# Side-chain swaps in a minibinder against a phage tail protein

Target, a phage tail protein: MPVDVSNLIQGPGTLYRGAFGTAEPSDTQVNATPAPSGWTDVGGTQDGVTMTISQTYSELEVDQVVDIPGRRLTKREATIKTNLAEATLENLATSLNNATATSTGAGFAAWSPPNDTSATQPSYTALIFDGIAPKGYRRRVFVRRTLSVEDVGMAYKKGDQTLLPVTFAAHYVSASVPPFRIVDATA

Starting binder, 88 residues: SYSRRAAAALRELMRRAAAGEDPDRVLAELRRAVQRAGAGIPSVSAFERLIDRMIRMVEENPDLSDEARTNMVLLLHRQLELHEQAHQ

Predicted complex (target, then binder):
């Protein structure tokens, strides 16, 4: 079968965040902006948004044969990695798995990490990534229960833009709700 | 009891969702019913058991669309986290 160039994909996308458990747009709403009551556009990103899905298998072994008789999936991981170019306090809080609200007043906004203990549960983040599907339609990726697992280094340098590097790792949700879902618009 | 009332509310809301009622309205009513139950159940472990039961009821209902099932399960997990935060 020849290559179908209409299936080649190029271009950036838009990343949205919400609290874990926020209602997701339906499949028929794939072309609609996620509801702003639950989903916040994180703004500009740099170096693209990369979704990585990795799977680890273990080999089965039996004494009776020298060939590998089979493999079993032992681990699946999914991550969303990017650089948040808008280094707002809200994006910083998200990158640190923190739901603590930014305080605001006349002429200022402030944020502090909460006084956590080792018993404190982190705040999980739900993600929607709107990218490009074959034929130029929208690809919508849900990553439902994530934590940012990368160190956040905010470098202030004369010749460089300050970025918030983030890697959101997906976590188990439930038996009926997988950790991620991909919906491609076809019209 | 609070548990029995919450389970009854869920059965009714699942039926309304399967009948095509506005999903935003159904989810808003479910959230309120679960919050009401949580206010009446201060024990985290008791509320967790209720939430686990309700999730199984949603997962086992063949009449729900995948979207309704997904959003109800997500809502129930969120309500459990909020209850845990409020009670330790």
């Amino acid at each position: 079968m020849p290559v179908d160039v209409s299936n080649l994909i190029q271009g950036p996308g838009t990343l949205y965040r919400g609290a874990f458990g926020t209602a997701e747009p339906s499949d028929t709403q794939v072309n609609a902006t996620p509801a702003p009551s639950g989903w916040t556009d994180v703004g500009g990103t740099q170096d693209g948004v990369t979704m990585t899905i990795s799977q680890t298998y273990s080999e089965l072994e039996v004494d009776q044969v020298v060939d590998i008789p089979g493999r079993r999936l032992t681990k699946r991981e999914a991550t969303i990695k990017t650089n948040l170019a808008e280094a707002t306090l809200e994006n910083l809080a998200t990158s640190l798995n923190n739901a603590t609200a930014t305080s605001t007043g006349a002429g200022f906004a402030a944020w502090s990490p909460p006084n956590d203990t080792s018993a404190t549960q982190p705040s999980y983040t739900a993600l929607i990534f709107d990218g490009i599907a074959p034929k130029g339609y929208r690809r919508r990726v849900f990553v439902r229960r994530t934590l940012s697992v990368e160190d956040v280094g905010m470098a202030y340098k004369k010749g460089d833009q300050t970025l918030l590097p983030v890697t959101f790792a997906a976590h188990y949700v439930s038996a009926s709700v997988p950790p991620f879902r991909i919906v491609d618009a076809t019209a | 009891s609070y548990s029995r009332r919450a389970a009854a509310a869920l059965r009714e809301l699942m039926r309304r969702a399967a009948a095509g009622e506005d999903p935003d309205r159904v989810l808003a009513e479910l959230r309120r019913a679960v919050q009401r139950a949580g206010a009446g159940i201060p024990s985290v472990s008791a509320f967790e058991r209720l939430i686990d039961r309700m999730i199984r009821m949603v997962e086992e209902n063949p009449d729900l669309s995948d979207e309704a099932r997904t959003n109800m399960v997500l809502l129930l997990h969120r309500q459990l986290e909020l209850h845990e935060q409020a009670h330790q």

The site consisted mostly of target loops, centered on the stretches from Phe20 to Ser26 and from Val173 to Val177. Binder helix 4 lay against both stretches, while Glu59 on binder helix 3 hydrogen-bonded to target Ser174 and Ser176. Nothing was measured; all structures and effects on binding were computed. Each candidate carried one swap in the binder and was compared with the running best, initially the starting design.

1. The Thr70Gln mutation was predicted to compromise affinity for the target. Thr70, on helix 4, had rested against target Val177, whereas the glutamine could not be placed reliably. A short, branched side chain may suit this nonpolar contact better than a long, flexible amide.

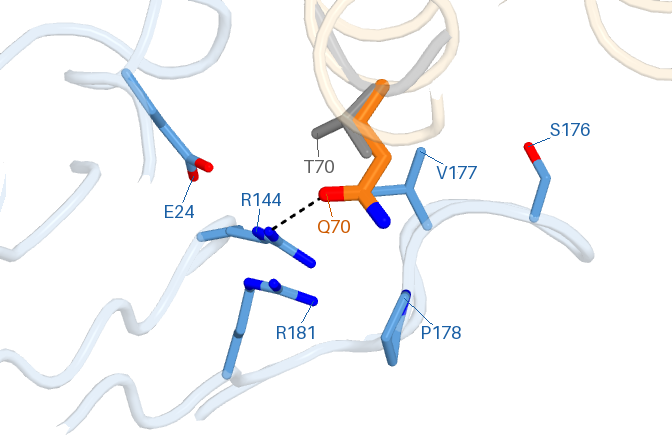
Thr70Gln near target Ser176, Val177 and Arg181, with the old side chain in gray, the new one in orange and target residues in blue. Dashes in these pictures mark polar contacts in a single prediction; the description keeps to bonds found in a majority of the models.

2. For the binder carrying Arg78Phe, the modelled association with the target was on par with the running best. Arg78, on helix 4, had touched target Gly21 and hydrogen-bonded to Thr22. Phenylalanine gave up that bond but contacted target Phe20 as well as Gly21, and binder His77 reached target Val173. Nonpolar contact plausibly offset the polar loss, and the swap was not kept.

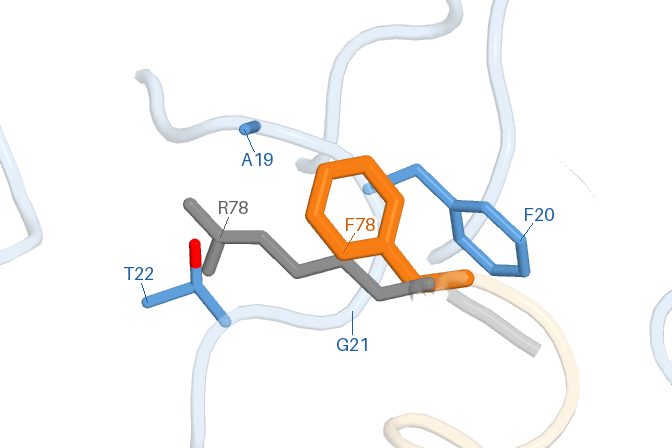
Arg78Phe beside target Phe20, Gly21 and Thr22.

3. Variant Leu74Phe had lower predicted affinity than the running best. Leu74, in the middle of helix 4, had fitted against target Gly21 and Glu24. The position of the phenylalanine was uncertain, so poor accommodation of the larger, rigid ring remained an inference.

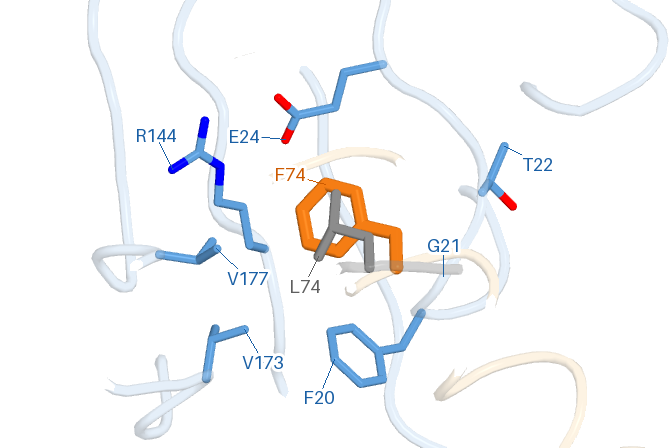
Leu74Phe among target Phe20, Gly21, Glu24 and Val173.

4. The Asn71Met mutation left computed affinity about the same and was not retained. Asn71, on helix 4, had contacted target Ala23 and hydrogen-bonded to the Glu24 backbone; methionine lay against target Ser26 instead. Binder Glu59 gained a bond to the target Ala175 backbone and binder Arg69 met target Ser176, while binder Arg78 lost its bond to target Thr22. These changes appeared to balance.

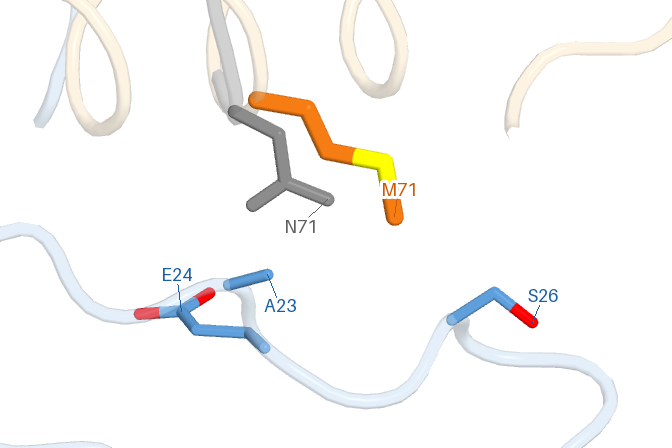
Asn71Met alongside target Ala23, Glu24 and Ser26.

5. For the binder carrying Glu81Lys, association was predicted to be favored over the running best. Glu81, late in helix 4, had leaned on target Phe20, whereas lysine hydrogen-bonded to the backbone of target Gln121 and Pro122. An amine can donate to backbone carbonyls as a carboxylate cannot, which may explain the gain. Binder Glu59 also bonded to the target Ala175 backbone, binder Arg69 met target Ser176, and binder Arg78 exchanged its bond to target Thr22 for contact with Ala19. This candidate became the running best.

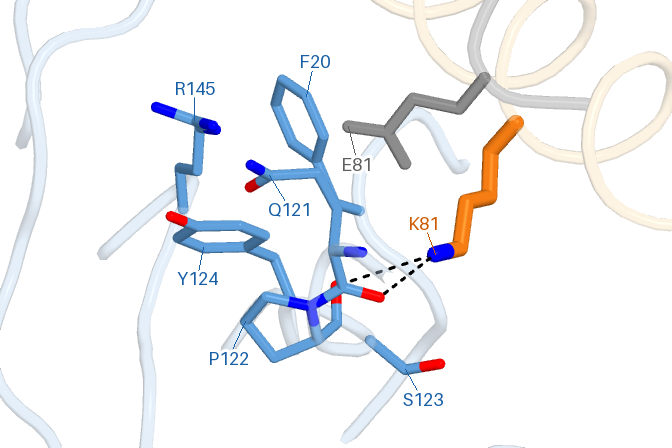
Glu81Lys with target Phe20, Gln121, Pro122 and Arg145.

6. Variant His77Ile showed lower computed affinity than the running best. Isoleucine preserved this helix 4 position's contact with target Phe20 and added Val173. However, binder Glu59 lost its bonds to target Ser174 and Ala175, binder Arg69 left target Ser176, and binder Lys81 approached the like-charged target Arg145. The branched side chain may have shifted the binder at the expense of its polar contacts.

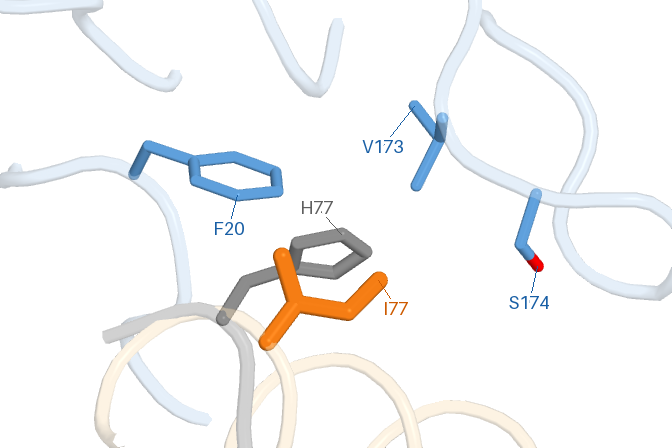
His77Ile near target Phe20, Val173 and Ser174.

7. The Glu60Gln mutation was predicted to spare affinity for the target. Neither side chain at this helix 3 position made lasting contact with the target, which probably explained why removing the charge mattered little. Glu60 was retained.

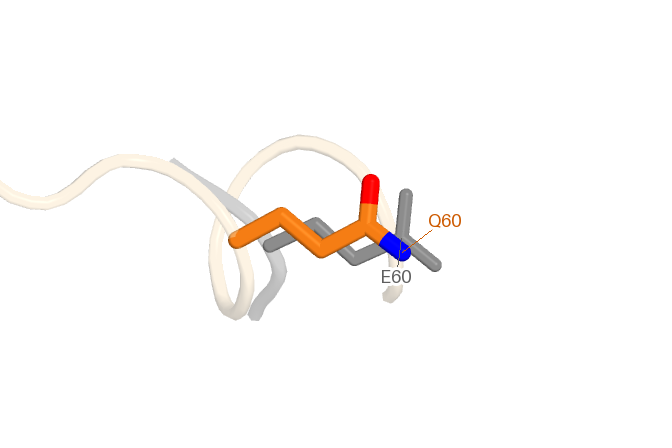
Glu60Gln, with no target residue close enough to be drawn.

8. For the binder carrying Leu74Ala, the modelled association was strongly disfavored relative to the running best. Leu74 had by then nestled against target Phe20, Gly21 and Glu24, and no dependable placement emerged for alanine. A methyl group presumably left too much of this surface uncovered. Together with Leu74Phe, the result suggested a need for leucine's size and shape.

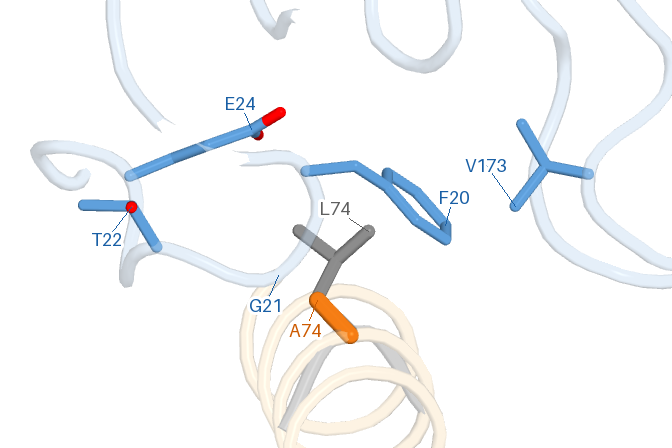
Leu74Ala facing target Phe20, Gly21 and Glu24.

9. Variant Arg78Phe, now made in the Lys81 background, had lower predicted affinity than the running best. Arginine had contacted target Ala19 and Gly21, but phenylalanine reached only Gly21, and binder Lys81 lost its bond to the target Gln121 backbone. The ring made no contact with target Phe20 this time, which may be why a previously neutral swap carried a cost.

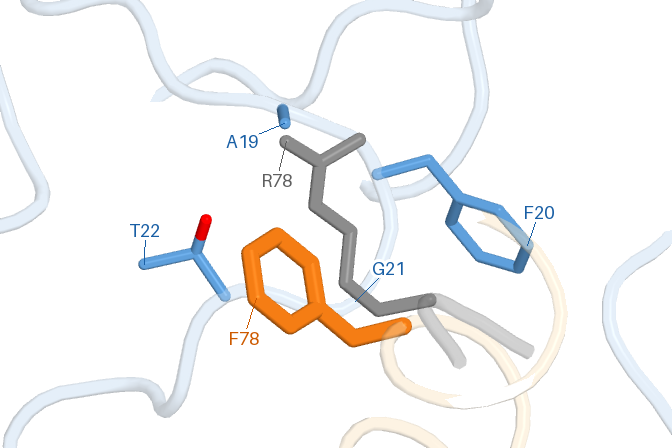
Arg78Phe next to target Ala19, Phe20 and Gly21.

10. The Glu59Asp mutation boosted computed affinity for the target. Like glutamate, aspartate hydrogen-bonded to target Ser174 and Ser176 and to the backbone of Ala175 and Ser176. Binder His77 gained a bond to the target Val173 backbone, while binder Asn71 lost contact with target Ala23. Holding the same loop with a shorter side chain may have seated helix 4 more favorably. The swap was carried forward with Lys81.

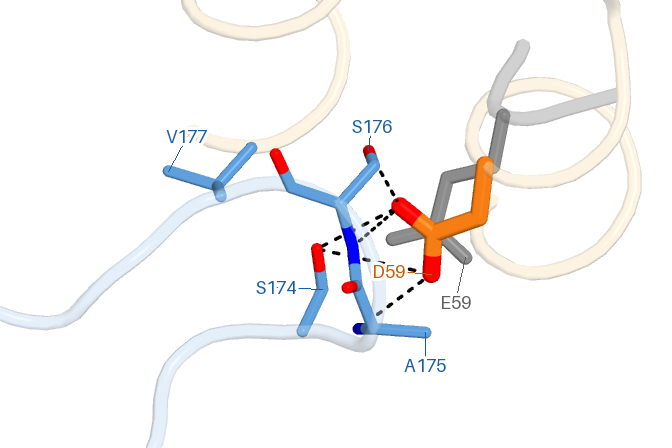
Glu59Asp at target Ser174, Ala175 and Ser176.

11. For the binder carrying Asp59Leu, association was predicted to be heavily disfavored relative to the running best. Leucine touched target Ala175 but could form none of aspartate's hydrogen bonds. Binder Arg69, Thr70 and His77 also lost their respective contacts with target Ser176, Val177 and Val173, and binder Glu67 came near the like-charged target Asp27. The carboxylate thus appeared to anchor more than its own patch.

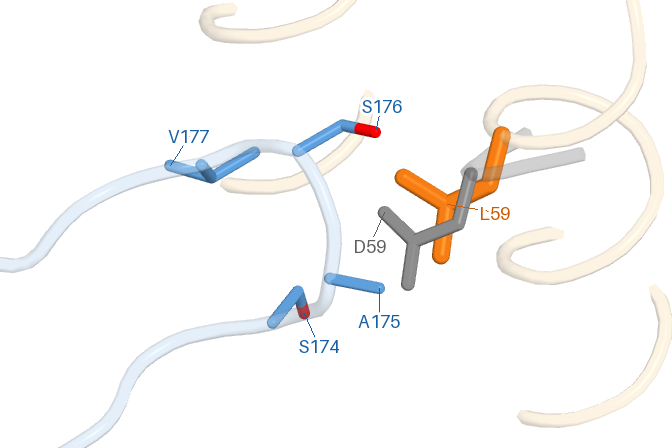
Asp59Leu beside the target loop from Ser174 to Val177.

12. Variant His77Tyr was similar to the running best in modelled affinity. Tyrosine preserved both the contact with target Phe20 and the hydrogen bond to the Val173 backbone, and it also rested against Val173. A ring bearing a polar group seemed sufficient here, unlike the earlier isoleucine. His77 stayed in the design.

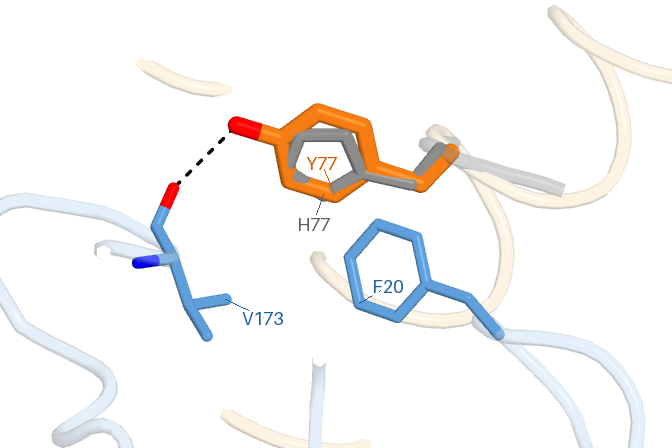
His77Tyr with target Phe20 and Val173.

13. The Asp59Thr mutation severely compromised predicted affinity. Threonine still touched and hydrogen-bonded to target Ser176, but the bonds to Ser174 and the loop backbone disappeared. Binder Glu67 gained contact with target Asp27, including a backbone bond, although this brought negative charges together. A hydroxyl apparently could not replace a carboxylate that accepted bonds along the loop.

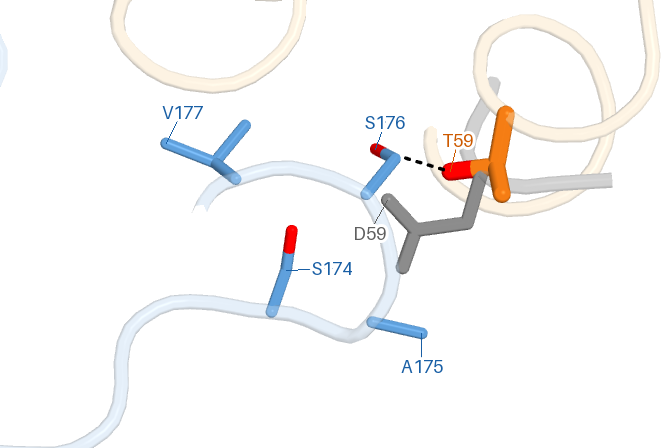
Asp59Thr near target Ser174, Ala175 and Ser176.

14. For the binder carrying Glu67His, the computed association was favored over the running best. Histidine, early in helix 4, lay against target Ser26 as glutamate had. Binder Asp66 gained a salt bridge with target Arg181, and binder Asn71 regained contact with target Ala23. Removing a negative charge that had approached target Asp27 in some earlier structures may have let this end of the helix settle. The swap joined Asp59 and Lys81 in the running best.

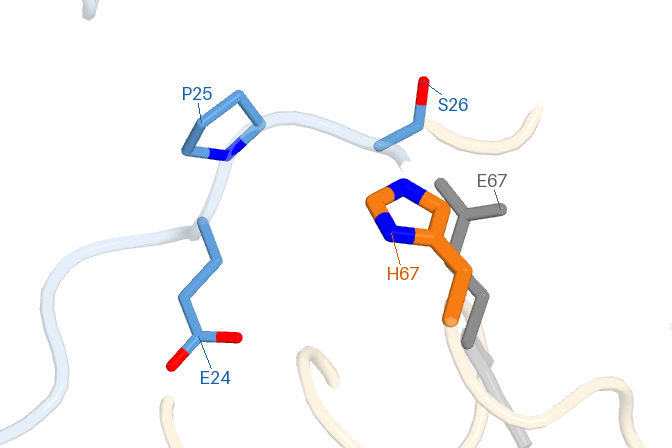
Glu67His alongside target Glu24, Pro25 and Ser26.

15. Variant Thr70Trp had far lower predicted affinity than the running best. Tryptophan kept threonine's contact with target Val177, added Arg144 and Arg181, and hydrogen-bonded to target Glu24, but the salt bridge from binder Asp66 to target Arg181 was lost. The extra contacts may have reflected crowding. Glutamine had also fared poorly before that bridge existed, consistent with limited room at this position.

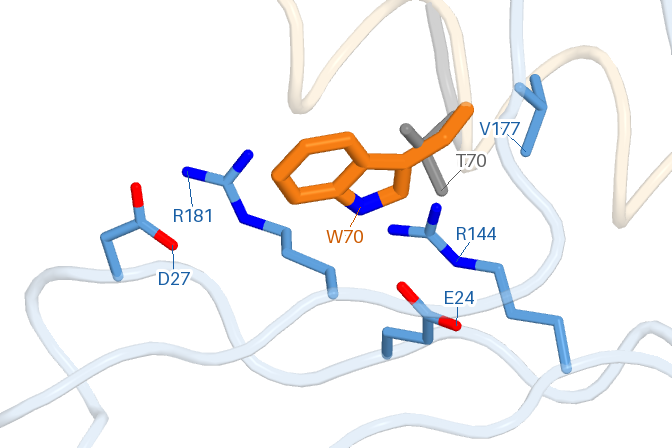
Thr70Trp among target Glu24, Arg144, Val177 and Arg181.

16. The Asp59Glu mutation, a return to the starting residue, was predicted to reduce affinity. Glutamate maintained the hydrogen bonds to the target loop but no longer sat snugly against Ala175, and binder His77 lost its bond to the target Val173 backbone. This mirrored candidate 10 and supported the inference that side-chain length mattered as well as charge.

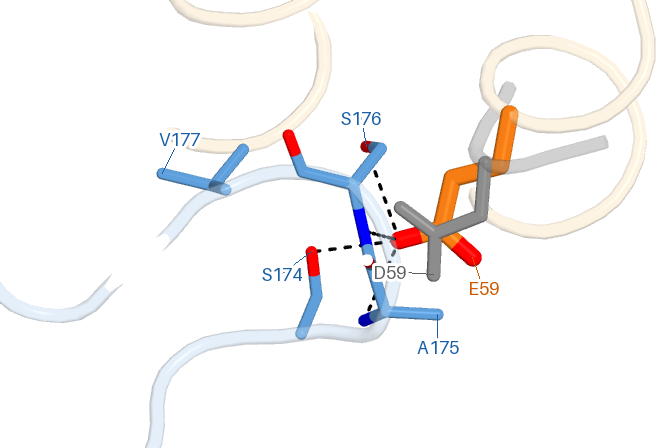
Asp59Glu at the target loop from Ser174 to Val177.

17. For the binder carrying Asp59Leu, now in the His67 background, the modelled association was again strongly disfavored relative to the running best. Leucine merely contacted target Ser176, without aspartate's hydrogen bonds. Binder Arg69 lost contact with that serine, and binder His77 lost its bond to target Val173. The benefit of His67 evidently could not make up for the missing carboxylate.

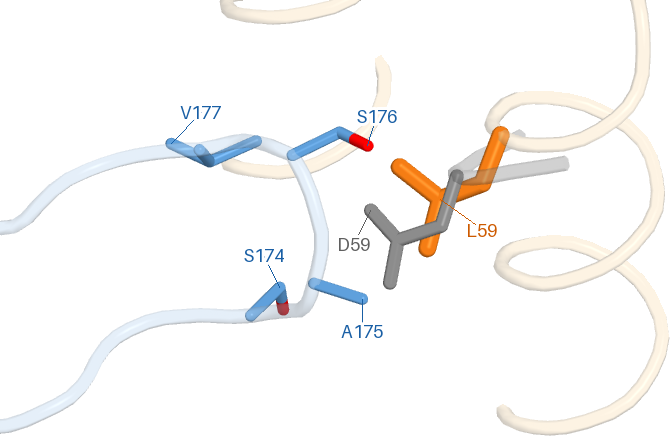
Asp59Leu facing target Ser174, Ala175 and Ser176.

The overall best was candidate 14, which combined Glu59Asp, Glu67His and Glu81Lys. It was predicted to bind far better than the starting design, and its interface was modelled with confidence.

Final binder: SYSRRAAAALRELMRRAAAGEDPDRVLAELRRAVQRAGAGIPSVSAFERLIDRMIRMVDENPDLSDHARTNMVLLLHRQLKLHEQAHQ

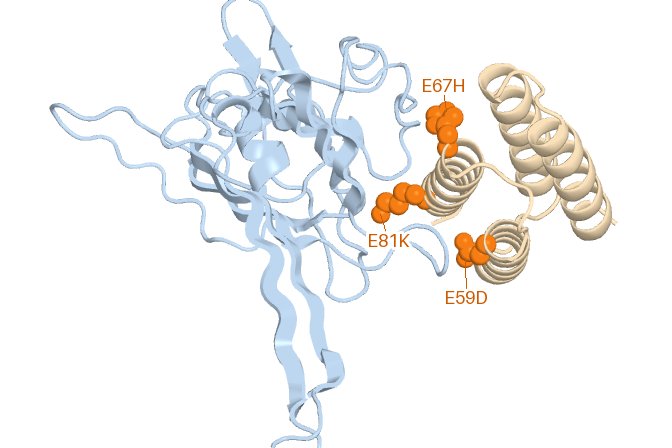
The final complex, with the target in pale blue, the binder in pale orange and side chains that differ from the start as orange spheres.

Overall, the predictions favored a short carboxylate at binder position 59, hydrogen-bonded to the target loop from Ser174 to Ser176. Glutamate served less well, and leucine or threonine far less. On binder helix 4, they favored a compact threonine at 70 against target Val177, leucine at 74 against target Phe20, Gly21 and Glu24, and histidine or tyrosine at 77 to link target Phe20 with the Val173 backbone.

Toward the ends of that helix, histidine at 67 and lysine at 81 were each preferred to glutamate. His67 came with a salt bridge from binder Asp66 to target Arg181. The backbone bonds of Lys81 were not among the final design's contacts, so the basis of its advantage was less certain. Binder positions 60 and 71 tolerated the swaps tried. The predictions argued against larger side chains at 70, alanine or phenylalanine at 74, isoleucine at 77, phenylalanine at 78 alongside Lys81, and giving up the carboxylate at 59.